# Substitutions in a minibinder against an OB domain-containing protein

The target is an OB domain-containing protein.

Target sequence: MKIREIKRGMSGISVEGKIVEKSETRRVRTRYGLRSVADVTIQDDTGSIKLSLWEEKIDSVSIGDRVKVSDAYVTEFRNELQLNIPRSGNLEITEENILEL

Starting binder sequence: GQEEIERENDATLDYFRYDFILLIDEGEEDRDNPAALKREAAELFREMAEAARETGYRELLTGAREFHRNLSDLFPVDFDDIYRDFLRRAQ

The two are predicted to dock like this:
Amino acid sequence: MKIREIKRGMSGISVEGKIVEKSETRRVRTRYGLRSVADVTIQDDTGSIKLSLWEEKIDSVSIGDRVKVSDAYVTEFRNELQLNIPRSGNLEITEENILEL
Amino acid sequence: GQEEIERENDATLDYFRYDFILLIDEGEEDRDNPAALKREAAELFREMAEAARETGYRELLTGAREFHRNLSDLFPVDFDDIYRDFLRRAQ
């Protein structure tokens, strides 16, 4: 589905886009212990959306990669939509950032 | 190691936001267990209410309203009692 079509409360969706931003990794205390998190922004021809990546997924992607998330759900904080991958969901690199020529 | 120092209230809301995402992840993995989801949500909202009361930080009130909305959108479970309890305790 296209990023512009994403709305709060959607779940079980598949979204594809290019990573155009990646935050620094943060260590955060949670009820399940200390976890690593970073945010990326993915973009298609219709828009962009933030995606939170946890633990090993953080280093699995780089700016410029095209990725597909599957079984994702959508939240909204401070009028900003966010895409999230539950443990049953998938993050897949469909095209690595390859320099032209 | 260097640890992020929770300064004032800015880091507190981010802390609860991350706990909230993990709460949703647990609920998505076990949609057949709404009682567990409600119990975990009640714990999170009580912790937020205590923090809001101790700090007076109004962003925690806005955050809790957003959390309640996101939960209600994603799960066919009634969270209104938990949210009303939060509002009462956060005063």
């Amino acid at each position: 589905m296209k990023i512009r079509e994403i709305k709060r409360g959607m779940s079980g969706i598949s979204v594809e886009g290019k990573i155009v931003e990646k935050s620094e990794t943060r260590r955060v205390r949670t009820r399940y212990g200390l976890r690593s998190v970073a945010d990326v922004t993915i973009q298609d021809d219709t828009g962009s959306i933030k995606l939170s990546l946890w633990e090993e997924k953080i280093d699995s992607v780089s700016i410029g990669d095209r990725v597909k998330v599957s079984d994702a759900y959508v939240t909204e904080f401070r009028n900003e939509l966010q895409l999230n991958i539950p443990r049953s969901g998938n993050l897949e690199i469909t095209e690595e950032n390859i320099l032209e020529l | 190691g260097q640890e992020e120092i929770e300064r004032e209230n800015d880091a507190t809301l981010d802390y609860f936001r991350y706990d909230f995402i993990l709460l949703i992840d647990e609920g998505e993995e076990d949609r057949d267990n709404p009682a567990a989801l409600k119990r975990e949500a009640a714990e999170l909202f009580r912790e937020m209410a205590e923090a809001a009361r101790e700090t007076g930080y109004r962003e925690l009130l806005t955050g809790a309203r957003e959390f309640h909305r996101n939960l209600s959108d994603l799960f066919p479970v009634d969270f209104d009692d938990i949210y009303r309890d939060f509002l009462r305790r956060a005063q």

Every structure described here is computed, and every gain, loss or lack of change is likewise an estimate rather than a measurement.

## Asp10Glu and Asp14Ala

The first variant combines Asp10Glu and Asp14Ala in binder helix 1, and predicted affinity increases. Neither aspartate has a steady partner on the target. Glu10, longer by a methylene group, reaches target Arg78 and forms a salt bridge, while Ala14 makes no lasting contact. The salt bridge is a plausible source of the gain, but the two substitutions are not tested separately. This variant becomes the working design.

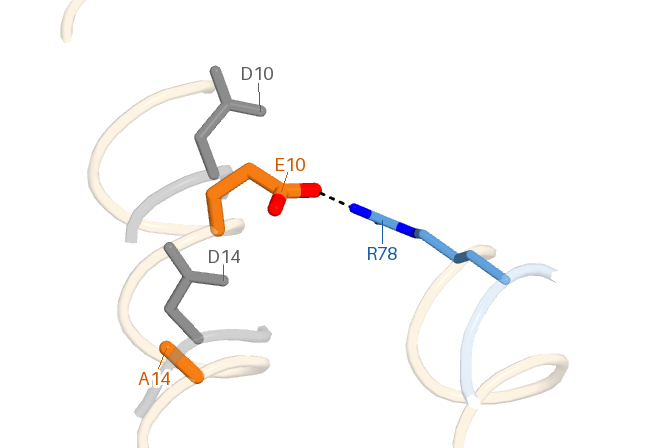
Asp10Glu and Asp14Ala with target Arg78, showing old side chains in gray, new ones in orange and the target in blue. Here and below, any dashes link polar atoms that lie close in one sampled model; the discussion ignores those that don't recur across predictions.

## Ala14Gln

Changing the same helix 1 position again, with Ala14Gln, is predicted to be beneficial. Where alanine has no steady contact, the longer glutamine grazes target Phe77 and Arg78. It may help cover that patch, although such light contact does not fully explain the gain. Gln14 is carried forward.

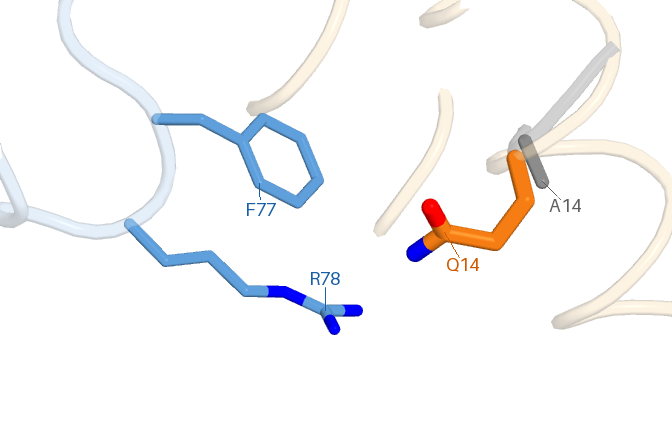
Ala14Gln with target Phe77 and Arg78.

## Ile21Arg

Ile21Arg, in helix 1, gives a much poorer predicted binder. In the working design, the backbone of Ile21 hydrogen-bonds to target Tyr73. The arginine variant cannot be placed reliably on the target, so its contacts are unknown. A long, charged side chain probably suits the aromatic surface around target Trp54 and Tyr73 poorly. Ile21 stays.

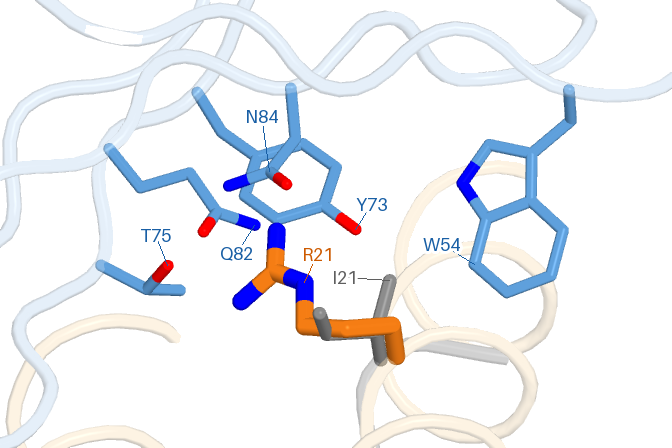
Ile21Arg, laid onto the earlier design's pose, with target Trp54, Tyr73 and Thr75.

## Asn70Asp

In helix 3, Asn70Asp is predicted to be neutral. Both residues lie against target Thr75 and hydrogen-bond to the backbone of target Glu76. Their nearly identical shapes appear to preserve the fit despite the added charge. Binder Glu66 gains a hydrogen bond to the backbone of target Asn79, without a net benefit. The working design keeps Asn70.

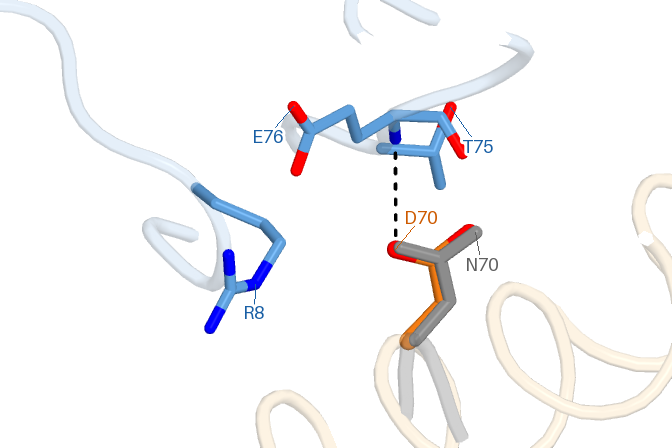
Asn70Asp with target Arg8, Thr75 and Glu76.

## Asp19Ser

With Asp19Ser in helix 1, the modelled interface improves. Aspartate rests against target Thr30 and Arg31 and hydrogen-bonds to the Arg31 backbone, whereas serine retains only the hydrogen bond. Meanwhile, binder Tyr15 gains contact with target Arg31, and binder Ile21 with target Trp54. The smaller side chain may let its neighbours settle closer, so a residue can help while touching less of the target itself. Ser19 joins the working design.

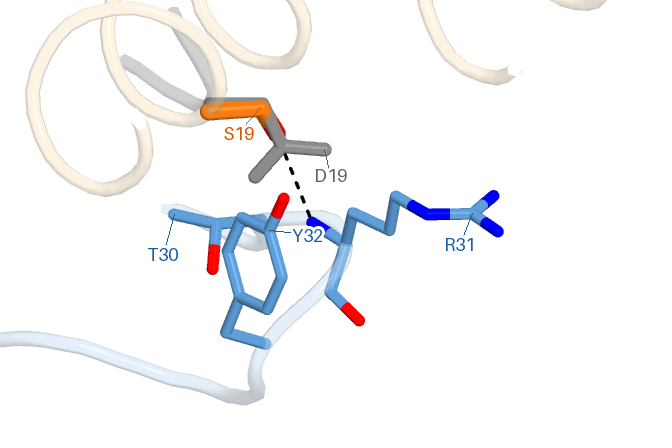
Asp19Ser with target Thr30, Arg31 and Tyr32.

## Arg17Pro

Arg17Pro, in helix 1, is predicted to be strongly deleterious. Although close to the like charge of target Arg26, the arginine lies against target Phe77 and hydrogen-bonds to Gln82. Proline only brushes target Tyr73 and Thr75. The losses spread, as binder Tyr15 parts from target Arg29 and binder Ile21 from target Tyr73 and Thr75. Proline lacks the amide hydrogen used in helical hydrogen bonding, so it probably distorts the helix. Arg17 is retained.

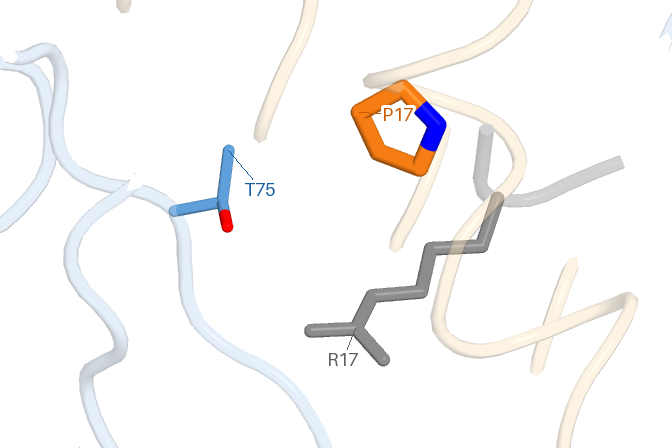
Arg17Pro with target Thr75, the old binder laid onto the new pose.

## Arg17Glu and Glu29Asp

When Arg17Glu and Glu29Asp are made together in helix 1, predicted affinity decreases. Position 17 trades its contacts with target Phe77 and Gln82 for a salt bridge to Arg78, but binder Glu59 loses its own bridge to that arginine. Asp29 keeps the salt bridge to target Arg87 and adds hydrogen bonds to Ser88 and the Arg87 backbone. The new polar contacts may not repay those lost, though the blame cannot be assigned to either substitution. Neither is kept.

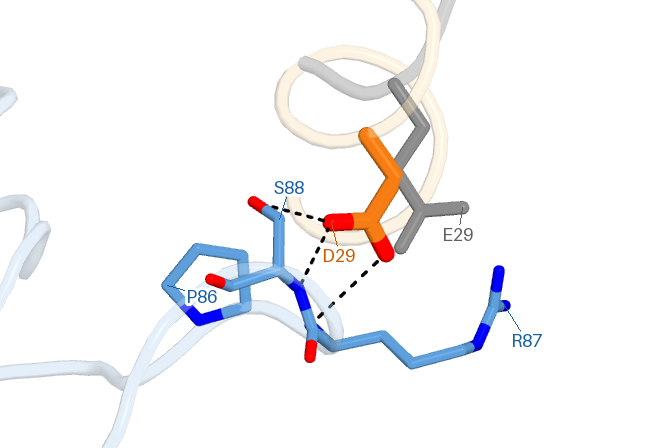
Glu29Asp with target Pro86, Arg87 and Ser88.

## Ser19Gln and Leu74Val

This variant pairs Ser19Gln in helix 1 with Leu74Val in helix 3, and the modelled interface deteriorates sharply. Gln19 keeps the hydrogen bond to the target Arg31 backbone, adds another to that of Arg29 and touches Thr30. However, binder Tyr15 loses target Thr30 and Arg31, and binder Ile21 loses target Trp54. Leu74 covers target Gly9 and Tyr73, whereas the shorter valine scarcely reaches Tyr73. Crowding at one site and a gap at the other may both contribute. The working design is unchanged.

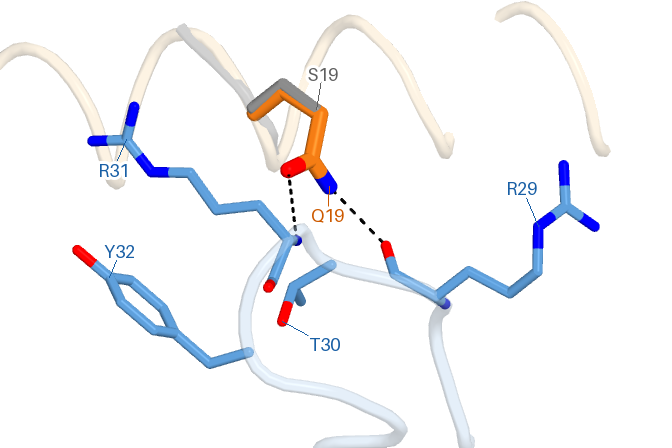
Ser19Gln with target Arg29, Thr30, Arg31 and Tyr32.

## Ser19Asp and Phe67Asp

Combining Ser19Asp in helix 1 with Phe67Asp in helix 3 yields a poorer predicted binder. Asp19 again leans on target Thr30 and Arg31, and the contacts that binder Tyr15 and Ile21 gained with serine disappear. Asp67 has no steady partner, whereas phenylalanine meets the ring of target Phe77. Because aspartate is already the less favored residue at position 19, the separate cost of losing Phe67 is uncertain. Both substitutions are set aside.

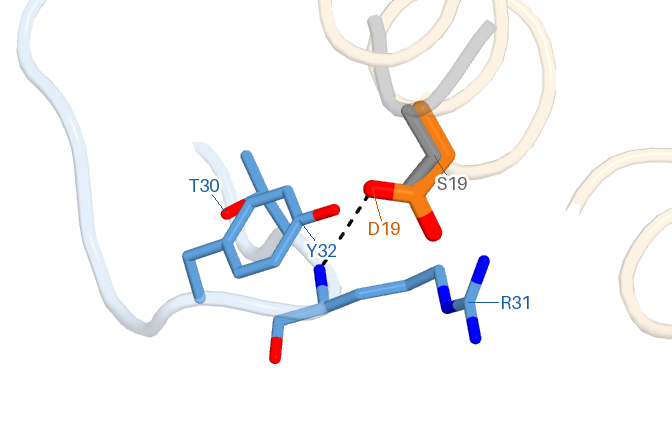
Ser19Asp with target Thr30, Arg31 and Tyr32.

## Tyr18Arg

Tyr18Arg, in helix 1, leaves predicted affinity about the same. Tyrosine hydrogen-bonds to target Arg26 and sits against Val28, Val37 and Trp54 on the target's strands. Arginine keeps the Val28 and Trp54 contacts, perhaps through its aliphatic stem, but loses the others and brings a positive charge near Arg26. Binder Arg17 is no longer close to that target arginine, which may offset the cost. Tyr18 remains.

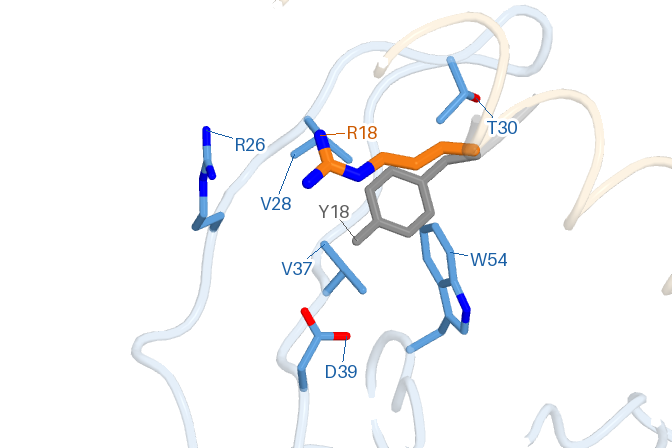
Tyr18Arg with target Arg26, Val28, Val37 and Trp54.

## Leu44Trp and Leu74His

Together, Leu44Trp in helix 2 and Leu74His in helix 3 are predicted to be deleterious. Trp44 keeps the leucine's contact with target Arg31 and extends to Tyr32. His74 still meets target Gly9 and Tyr73, and adds a hydrogen bond to the backbone of target Val74. These local gains do not explain the result. Binder Ile21 does lose target Trp54, and shielding a polar histidine from water could also carry a cost. Both leucines stay.

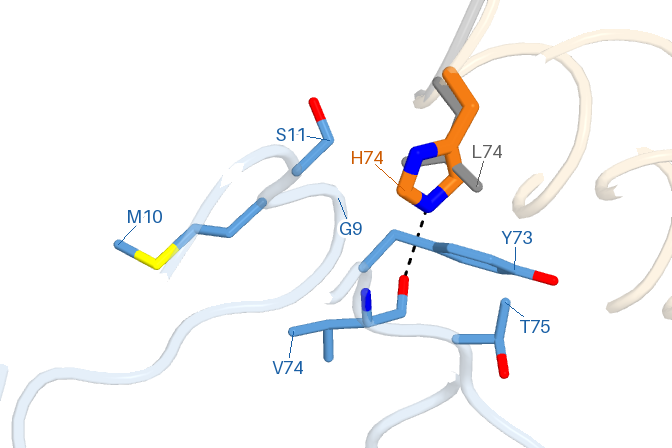
Leu74His with target Gly9, Tyr73 and Val74.

## Ser19Pro and Phe67Leu

With Ser19Pro in helix 1 and Phe67Leu in helix 3, predicted affinity decreases greatly. Neither new residue holds a steady contact, so the hydrogen bond from position 19 to target Arg31 and the contact from position 67 to target Phe77 both vanish. Binder Tyr15 also loses target Thr30 and Arg31, and binder Ile21 loses target Thr75. Distortion of the helix by proline is plausible, but cannot be separated from removal of the aromatic ring. The variant is dropped.

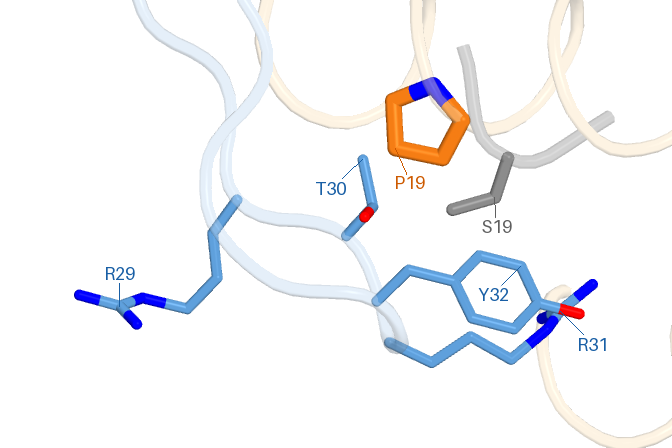
Ser19Pro with target Arg29, Thr30, Arg31 and Tyr32.

## Asn70Arg

After Asn70Arg in helix 3, the modelled interface deteriorates. Arginine only skims target Val74 and Thr75, and lacks the asparagine's hydrogen bond to the target Glu76 backbone. Binder Ile21 also loses target Thr75, and binder Glu66 loses target Phe77. Since aspartate is tolerated here, the site seems to suit a short polar side chain that can engage the target's main chain. Asn70 is kept.

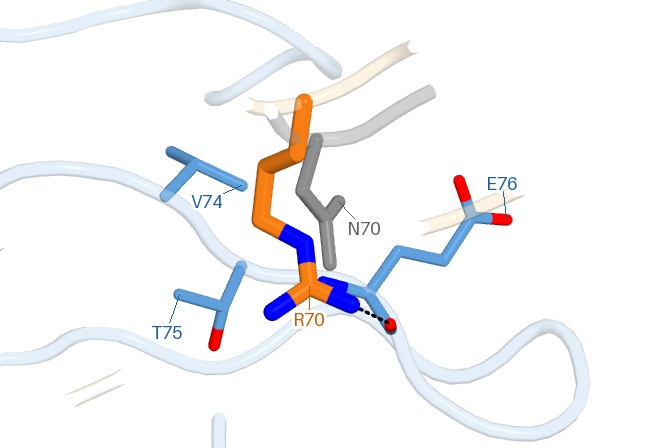
Asn70Arg with target Val74, Thr75 and Glu76.

## Ile21Met and Asp73Glu

Ile21Met in helix 1 and Asp73Glu in helix 3 are predicted to be neutral as a pair. Met21 stays against target Trp54 but gives up Thr75 and the hydrogen bond to Tyr73. Glu73 preserves the salt bridge to target Arg8 and rests on that residue instead of Gly9. Each substitution conserves its chemical class, which may explain the contrast with Ile21Arg, although opposing effects could also cancel. Neither is adopted.

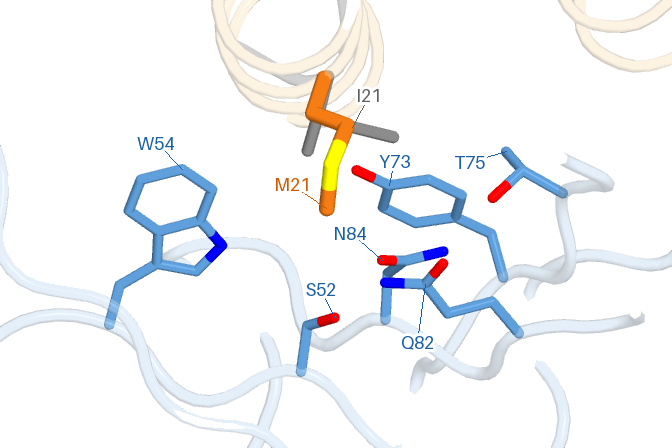
Ile21Met with target Trp54, Tyr73 and Thr75.

## Leu13Ala and Tyr15Ala

Leu13Ala and Tyr15Ala, both in helix 1, produce a far poorer predicted binder. Leu13 lies against target Phe77, while Ala13 only grazes Arg78. Tyr15 spans target Arg29, Thr30 and Arg31, while Ala15 meets Arg29 alone. The loss of buried surface probably accounts for the decline, though the share due to each side chain is unknown. The working design retains both larger residues.

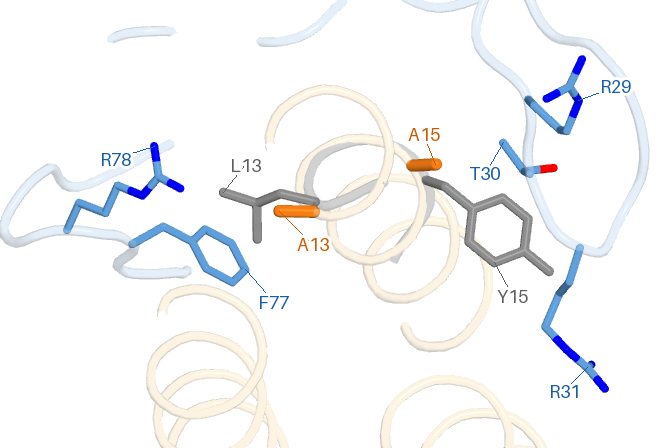
Leu13Ala and Tyr15Ala with target Arg29, Thr30, Arg31, Phe77 and Arg78.

## Tyr15His

Tyr15His, in helix 1, makes little difference to predicted affinity. Like tyrosine, histidine lies along target Arg29, Thr30 and Arg31, and it adds a hydrogen bond to the Arg29 backbone. A flat ring covering this stretch may matter more than which ring it is. Tyr15 stays.

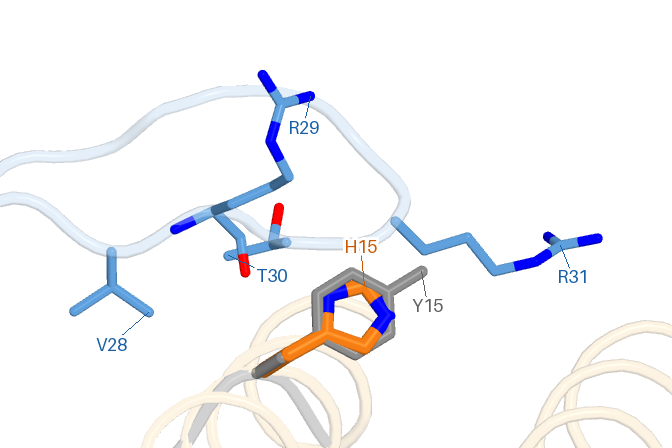
Tyr15His with target Val28, Arg29, Thr30 and Arg31.

## The final design

The best design of the series carries Asp10Glu, Asp14Gln and Asp19Ser, and is a far better predicted binder than the start, with a confidently modelled interface.

Final binder sequence: GQEEIERENEATLQYFRYSFILLIDEGEEDRDNPAALKREAAELFREMAEAARETGYRELLTGAREFHRNLSDLFPVDFDDIYRDFLRRAQ

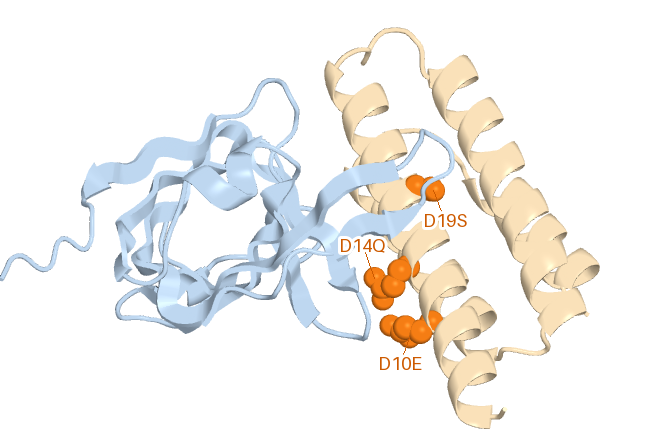
The final complex, with the target in pale blue, the binder in pale orange and side chains that differ from the start as orange spheres.

## What this target wants from a binder

The predictions favor a helix 1 that lays nonpolar surface across the target's strands and adjoining loops. Binder Tyr18, Ile21 and Leu22 gather around target Trp54. Position 21 appears to need a hydrophobic side chain, whereas position 18 also accepts arginine. Along target Arg29 to Arg31, the preferred arrangement is a ring at binder position 15 and a small hydrogen-bonding residue, serine, at 19. Binder Leu13, Arg17 and Phe67 surround target Phe77, and glutamine is favored over alanine at nearby position 14.

On helix 3, the models favor asparagine or aspartate at 70 to engage the target backbone. Leucine appears to suit 74, although its replacements are tested only alongside other changes. Acidic binder residues pair with the target's arginines: Glu10 and Glu59 with Arg78, Glu29 with Arg87, Glu43 and Glu47 with Arg31, and Asp73 with Arg8.

The predictions disfavor proline within helix 1, arginine at 21 or 70, and trimming positions 13 and 15 together to alanine. They also suggest that an extra hydrogen bond or salt bridge is of little value when neighbouring residues lose their hold on the target.